A tyrosine on a strand of the target, a ketosteroid isomerase-related protein from Actinomycetes, marks this binding site. It forms an aromatic patch with neighbouring phenylalanines, beside a helix carrying an exposed aspartate.

Target sequence: MNREHLSPRELAETFFEALEKRDIALIEPHLTNDVVEIIPFSNTGTTEPFYTFTGKAQVMGYLDTIVTNFSRVVLNNKRYTVADGETSVFVQAEGDLVQAGTGAPYLNTYVFKFEIRNGQIAHIDEYANKIAYSLLAGLPIGLR

Starting design, a 76-residue minibinder: SKAERLARLVFAAAPGASPEKVERTMAFLQALYEQSPDSNRFRVFMSSLPFALAIFVKDPEKREELKAEIEEELRR

Here is the predicted structure of the unmutated complex.
Amino acid sequence: MNREHLSPRELAETFFEALEKRDIALIEPHLTNDVVEIIPFSNTGTTEPFYTFTGKAQVMGYLDTIVTNFSRVVLNNKRYTVADGETSVFVQAEGDLVQAGTGAPYLNTYVFKFEIRNGQIAHIDEYANKIAYSLLAGLPIGLR
Amino acid sequence: SKAERLARLVFAAAPGASPEKVERTMAFLQALYEQSPDSNRFRVFMSSLPFALAIFVKDPEKREELKAEIEEELRR
Repeated sequence: MNREHLSPRELAETFFEALEKRDIALIEPHLTNDVVEIIPFSNTGTTEPFYTFTGKAQVMGYLDTIVTNFSRVVLNNKRYTVADGETSVFVQAEGDLVQAGTGAPYLNTYVFKFEIRNGQIAHIDEYANKIAYSLLAGLPIGLR
Repeated sequence: SKAERLARLVFAAAPGASPEKVERTMAFLQALYEQSPDSNRFRVFMSSLPFALAIFVKDPEKREELKAEIEEELRR
């Protein structure tokens, strides 16, 4: 039997493969044209929510900044939970990244939620420790 | 428009960049700019800009020069 779709887990695995190989073209055909990525916890050093990237161009642009600004992207201990009748995948993992240019280590803890539509990723929530990122990027962390 | 002026500055700084990569980067930057809260918009956008510019400009000093040019253009 020939499978026409990757499973929800396989789609999430391909997403991380694209990031870890720093080759985002690997995930592009698996995103819907109207894909949305939301980063609910702010990276701005403020209490306001961060951003929503809407459509394949914006999402791919965001992913390009990740693989450009980190010379190493590794997610360890990936734990996959398929939910909602196999239309959602949650992934918990520990990030072990290296900042390009400086070689500075960047450790974080992630939860991703993927929502699948017709064999493609239609929505991504990316949760991470905002304080860890702010310290790496030199952003304010709400002191005073 | 400010988007057109931003695109011109980025394109001038990276003449060998592919049109597709420029388009994606501009889409990302526009999303950041349009979604930044009015009270914080300029600061949040400017703090994020170097990450997008790294796609085109590898020299950190030249990135800071381009950031400064973009900052001046956007304040007009």

The tyrosine is target Y51. The binder's second helix lies across the aromatic patch and the adjacent target helix, while its third helix reaches target Y51 and the stretch from D64 to N69.

Every structure and change in binding here is predicted, not measured. Each mutant carries an edit to the binder and is compared with the reference, the best design so far.

## Mutant 1: I55A

Problem: Binder I55, in the third helix, rests against target D64, T65 and T68. Does I55A improve recognition of the target?

Solution: No, predicted recognition worsens. Alanine keeps only T68, the binder shifts, and binder F51 loses its backbone hydrogen bond to target N69. Isoleucine's bulk probably helps seat this helix.

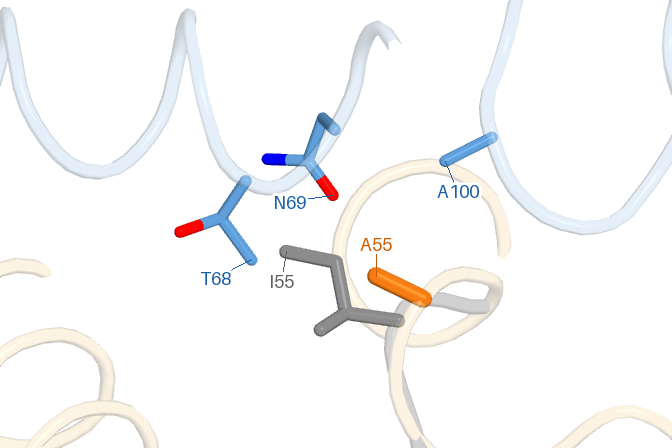
I55A near target T68, N69 and A100 (blue), with the old side chain (gray) and the new (orange) overlaid in the new pose. Here and below, any dashes link polar atoms that lie close in one sampled model; the discussion ignores those that don't recur across predictions.

## Mutant 2: I55G

Problem: I55G removes that same side chain entirely. If you ordered this mutant, would you expect better or worse binding than the reference?

Solution: Worse; predicted binding drops. Glycine makes no lasting contact, and the shifted binder again loses the bond to target N69. Lost packing is again the likely cause.

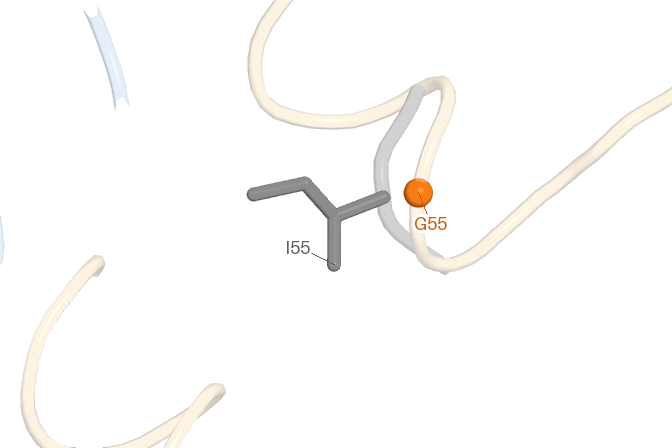
I55G overlaid in the new pose, with no target residue close enough to draw.

## Mutant 3: N40M

Problem: Binder N40, early in the third helix, grazes target E48. What consequence does N40M have for binding?

Solution: Essentially none is predicted, so the reference stays. Methionine meets target T44, while binder V44 loses target Y51; the gain and loss may cancel.

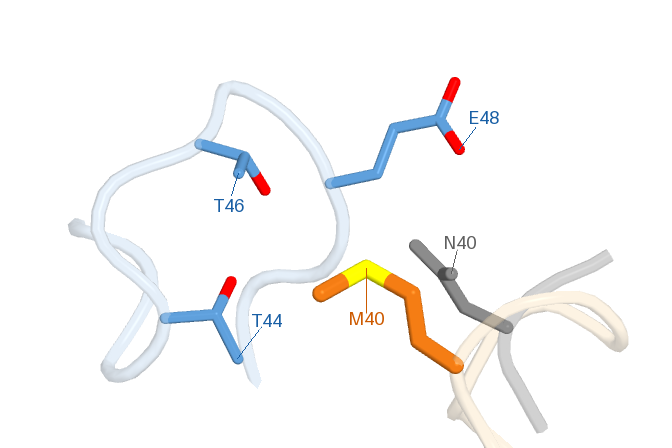
N40M beside target T44, T46 and E48.

## Mutant 4: K21E

Problem: Binder K21, in the second helix, forms a salt bridge with target D64. Is binding lower or higher after K21E?

Solution: Much lower, as modelled, and the binder has no reliable placement. Glutamate would plausibly turn attraction to D64 into repulsion.

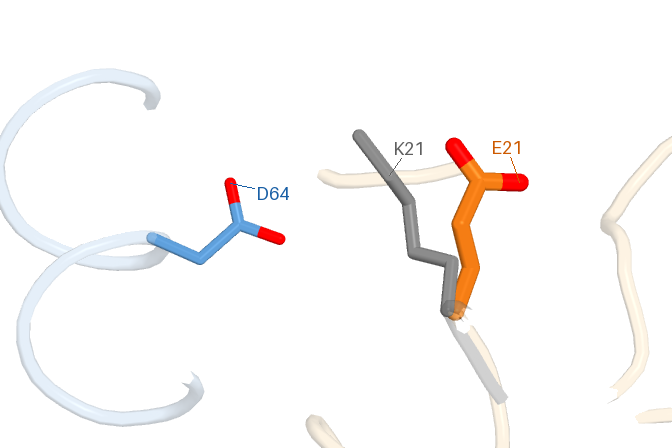
K21E beside target D64.

## Mutant 5: R41L

Problem: Binder R41, in the third helix, has no persistent partner on the target. Does R41L improve recognition?

Solution: No, predicted recognition worsens greatly, and the binding arrangement becomes uncertain. The arginine's contacts do not explain this.

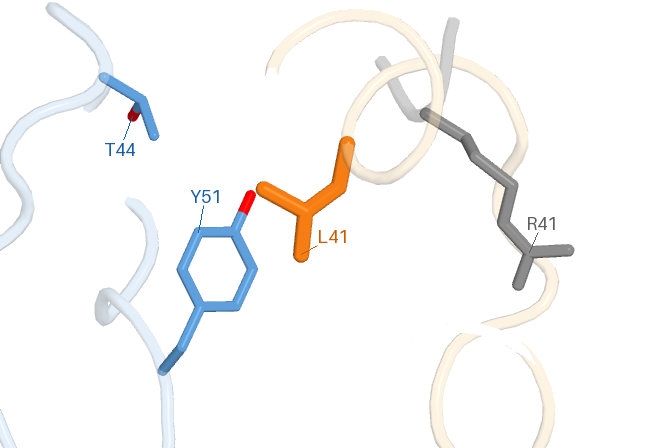
R41L overlaid on the earlier pose, near target T44 and Y51.

## Mutant 6: A27Y

Problem: Binder A27, in the second helix, sits against target A57 and Q58. Should A27Y bind better or worse than the reference?

Solution: Worse; computed binding drops, and no dependable pose emerges. A tyrosine ring is probably too large where the helices approach so closely.

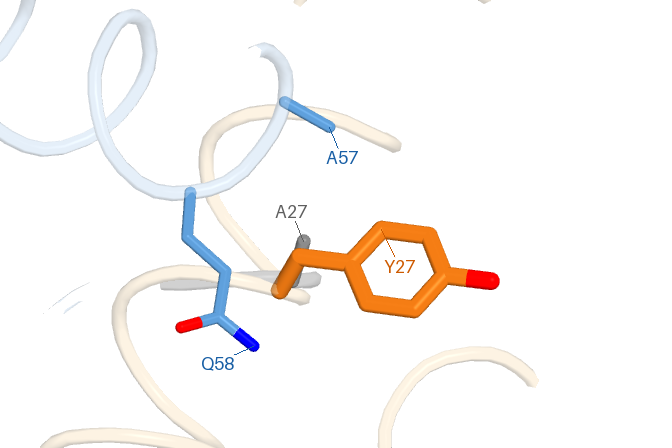
A27Y beside target A57 and Q58.

## Mutant 7: K21F

Problem: K21F replaces the lysine paired with target D64 with an aromatic ring. What does that do to binding?

Solution: Predicted binding becomes much weaker, with the binder's position unresolved. Phenylalanine is uncharged, which suggests that losing the salt bridge is costly even without repulsion.

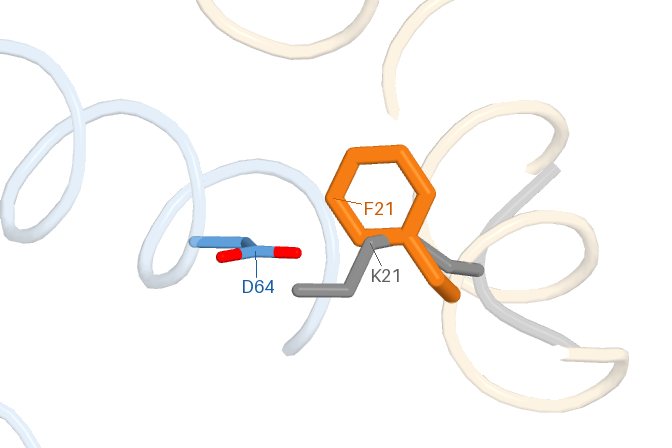
K21F overlaid on the earlier pose, near target D64.

## Mutant 8: K21N

Problem: K21N puts a short, neutral, polar side chain in place of that same lysine. Is binding lower or higher?

Solution: Far lower in the prediction, again without a trustworthy pose. Together, the edits here suggest that target D64 calls for lysine's positive charge and reach.

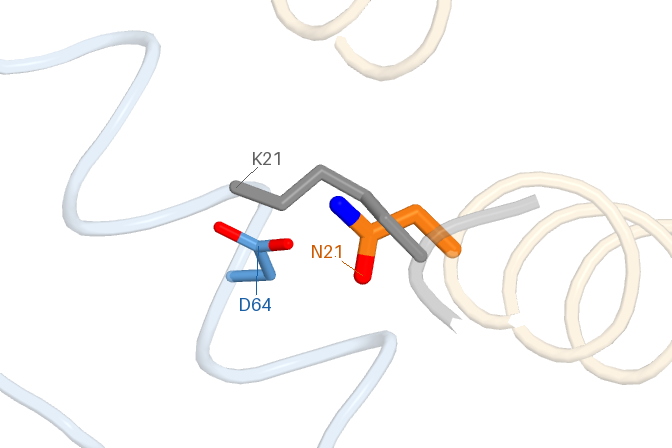
K21N overlaid on the earlier pose, near target D64.

## Mutant 9: R24N

Problem: Binder R24, in the second helix, forms a salt bridge with target E28 and leans on target M60. Does R24N improve recognition?

Solution: Yes, predicted recognition improves greatly, and this mutant becomes the reference. Asparagine gives up the bridge and rests against target A57. A compact polar residue may fit better here, and an exposed salt bridge can be worth little because water competes for both charges.

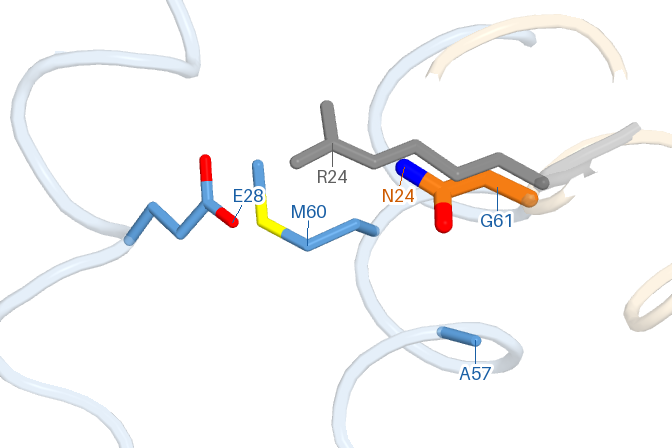
R24N among target E28, A57, M60 and G61.

## Mutant 10: T25L

Problem: Binder T25, in the second helix, just brushes target G61. Before ordering T25L, would you expect better or worse binding than the new reference?

Solution: Much worse; predicted binding falls sharply. Leucine finds no stable contact with the target, and the contacts leave so large a loss unexplained.

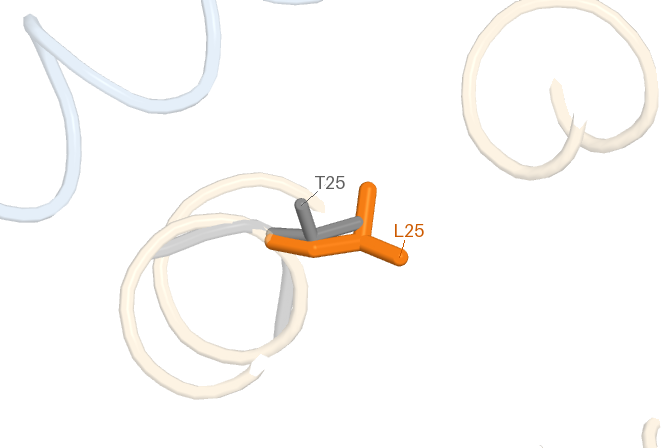
T25L, with no target residue close enough to draw.

## Mutant 11: R41E

Problem: R41E reverses the charge of binder R41, which still lacks a consistent target contact. What is the consequence for binding?

Solution: Modelled binding becomes much weaker. In a shifted pose, glutamate hydrogen-bonds to target S42 and T44 and touches target Y51, but also lies against the like-charged target E48. Since leucine also fares badly, a positive charge may matter here.

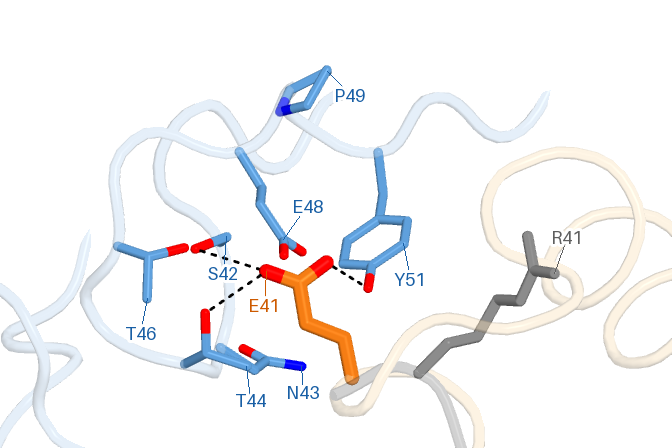
R41E overlaid in the new pose, near target S42, T44, E48 and Y51.

## Mutant 12: L32E

Problem: Binder L32, in the second helix, nestles against target Y51 and F53. Is binding lower or higher after L32E?

Solution: It is predicted to be far lower. Glutamate keeps Y51 but loses F53. The aromatic patch probably favors a hydrophobic partner over a charge that must shed water.

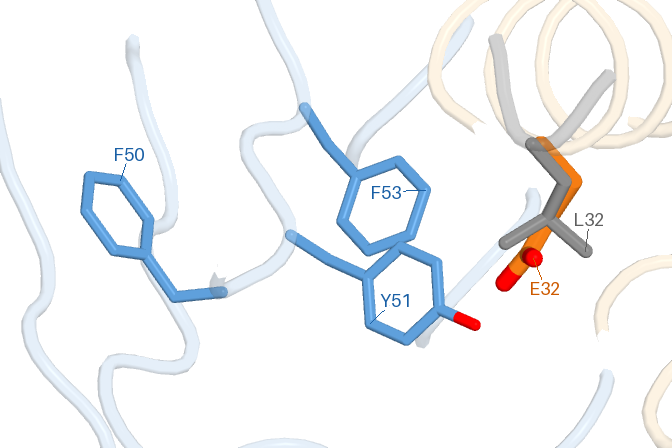
L32E beside target F50, Y51 and F53.

## Mutant 13: S36Y

Problem: Binder S36, in the loop after the second helix, makes no sustained target contact. Does S36Y improve recognition?

Solution: No, computed recognition worsens greatly. Tyrosine hydrogen-bonds to the backbone of target F50, and binder S48 gains a hydrogen bond to target Y51. These gains do not explain the loss; perhaps the ring strains the loop.

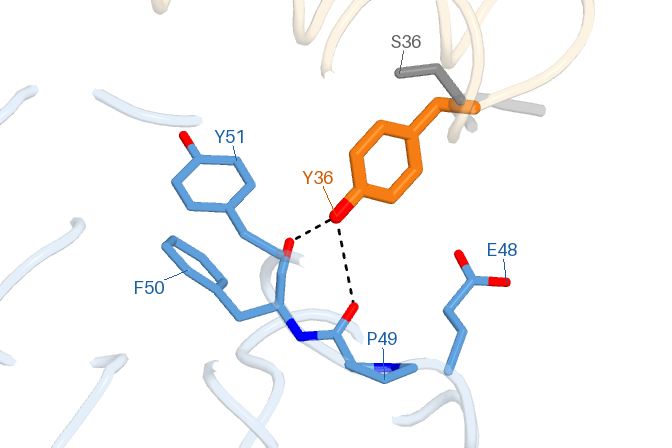
S36Y beside target E48, P49, F50 and Y51.

## Mutant 14: A54Y

Problem: Binder A54, in the third helix, lightly contacts target T68 and N69. Would A54Y bind better or worse than the reference?

Solution: Far worse, by prediction. Tyrosine finds no lasting partner, and the binder shifts, losing contacts to target F53, D64 and N69 through its L32, I55 and F51, respectively. The ring's bulk probably unseats the helix.

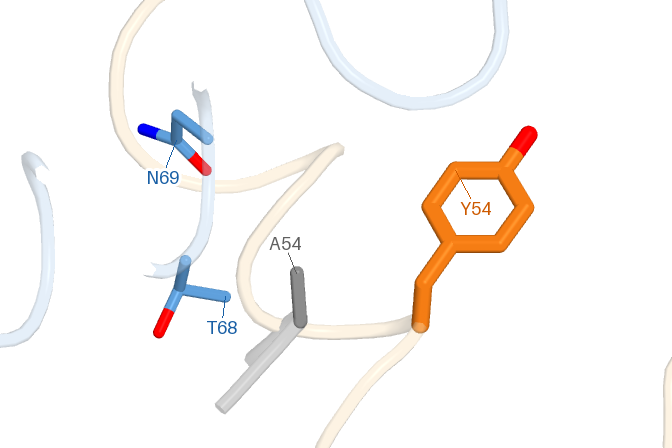
A54Y near target T68 and N69.

## Mutant 15: I55A

Problem: With R24N in place, binder I55 still touches target D64, T65 and T68. What consequence does I55A have now?

Solution: Predicted binding becomes much weaker. Alanine again retains only T68, this time without a shift in pose, pointing to lost local packing as the likely cause.

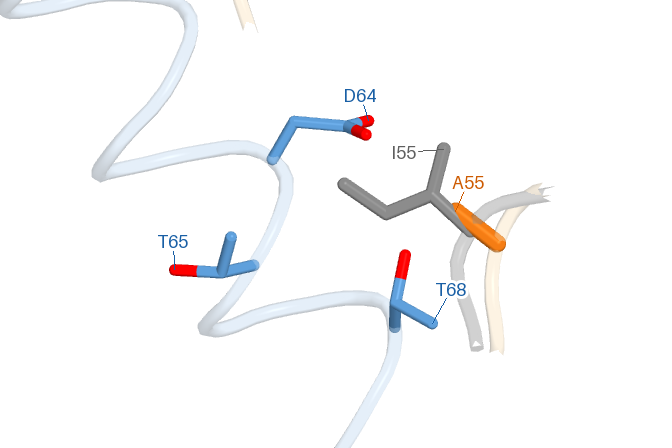
I55A beside target D64, T65 and T68.

## Mutant 16: Q35V

Problem: Binder Q35, ending the second helix, touches target Y51 and T52 and hydrogen-bonds to the T52 backbone. Is binding lower or higher after Q35V?

Solution: Much lower, as computed. Valine loses these contacts, the pose shifts, and binder N24 leaves target A57. The target strand seems to need glutamine's reach and amide group.

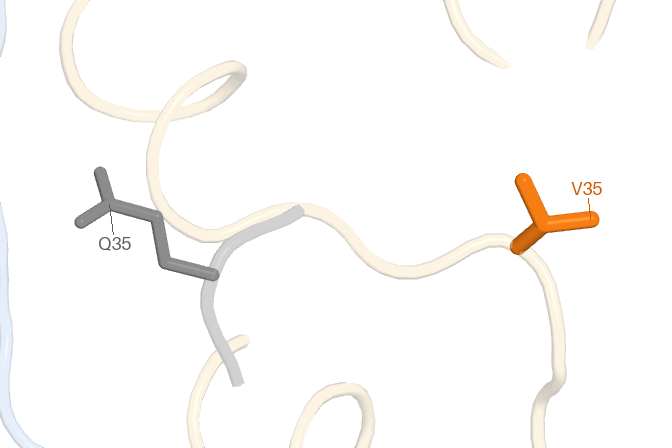
Q35V overlaid in the new pose, with no target residue close enough to draw.

## Mutant 17: N24V

Problem: Binder N24 rests against target A57. Does N24V improve recognition?

Solution: No, predicted recognition worsens greatly, and the binder cannot be placed reliably. Being smaller than arginine appears insufficient; asparagine's polarity or shape probably matters too, and valine's branching suits helices poorly.

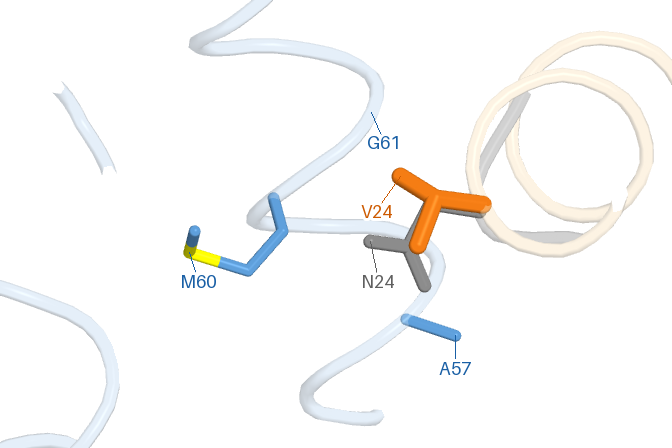
N24V near target A57, M60 and G61.

## Mutant 18: I55M

Problem: I55M offers target D64, T65 and T68 a flexible hydrophobic chain in place of isoleucine. If ordered, should it bind better or worse than the reference?

Solution: Worse; modelled binding drops. Methionine keeps D64 and T68 but misses T65, while binder A27 loses target Q58 and binder F51 loses its bond to target N69. Every replacement tried here loses T65, suggesting that isoleucine's shape matters.

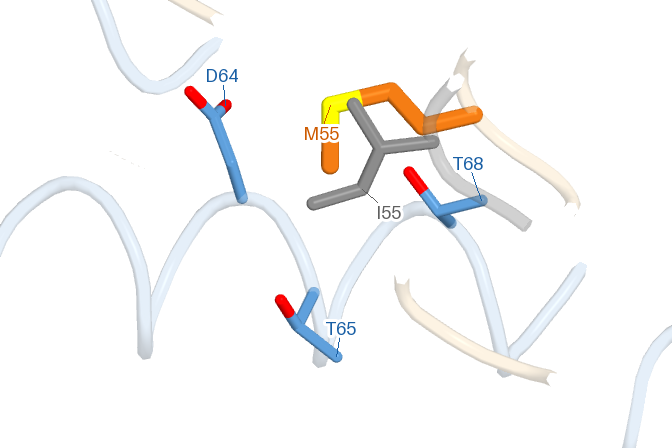
I55M beside target D64, T65 and T68.

## Mutant 19: S48M

Problem: Binder S48, midway along the third helix, has no regular contact with the target. What consequence does S48M have for binding?

Solution: Predicted binding becomes much stronger, and this mutant becomes the reference. Methionine only skims target T65, I66 and Y133, but the pose shifts. Binder N40 meets target T44, and binder R41 hydrogen-bonds to the backbone of target P49 and F50. These gains may outweigh the loss of binder Q35's packing against target T52 and binder F51's bond to target N69.

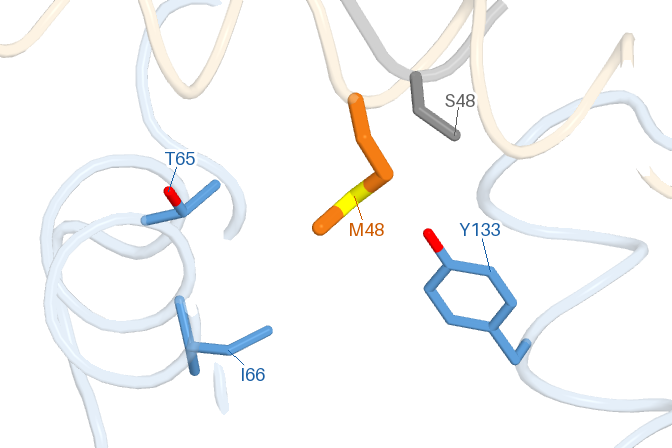
S48M near target T65, I66 and Y133.

## What the target wants

The best design overall carries R24N and S48M. It is predicted to bind far better than the start, through a confidently modelled interface.

Final sequence: SKAERLARLVFAAAPGASPEKVENTMAFLQALYEQSPDSNRFRVFMSMLPFALAIFVKDPEKREELKAEIEEELRR

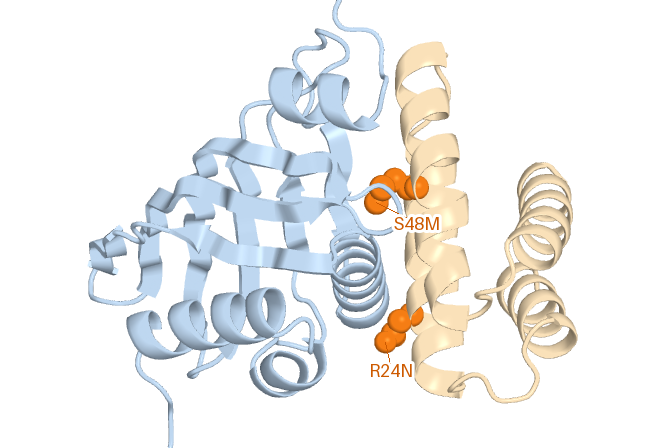
The whole final complex, with the target pale blue, the binder pale orange and the side chains changed by R24N and S48M as orange spheres.

Along the binder's second helix, the predictions favor lysine at 21 to pair with target D64, compact polar asparagine at 24, and a small residue at 27. They favor hydrophobic leucine at 32 against target Y51 and F53, and glutamine at 35 to reach the target T52 backbone. Binder F28 lies against target F53, G61, Y62 and T65, though no edit tests its contribution.

Along the third helix, they favor arginine at 41 near target P49 and F50, methionine over serine at 48, and branched isoleucine at 55 against the target helix.

They argue against tyrosine at binder positions 27, 36 and 54, negative charge at 21, 32 and 41, valine at 24 and 35, and leucine at 25 and 41. Extra hydrogen bonds do not guarantee better predicted binding, and a residue with no apparent partner is not necessarily free to change.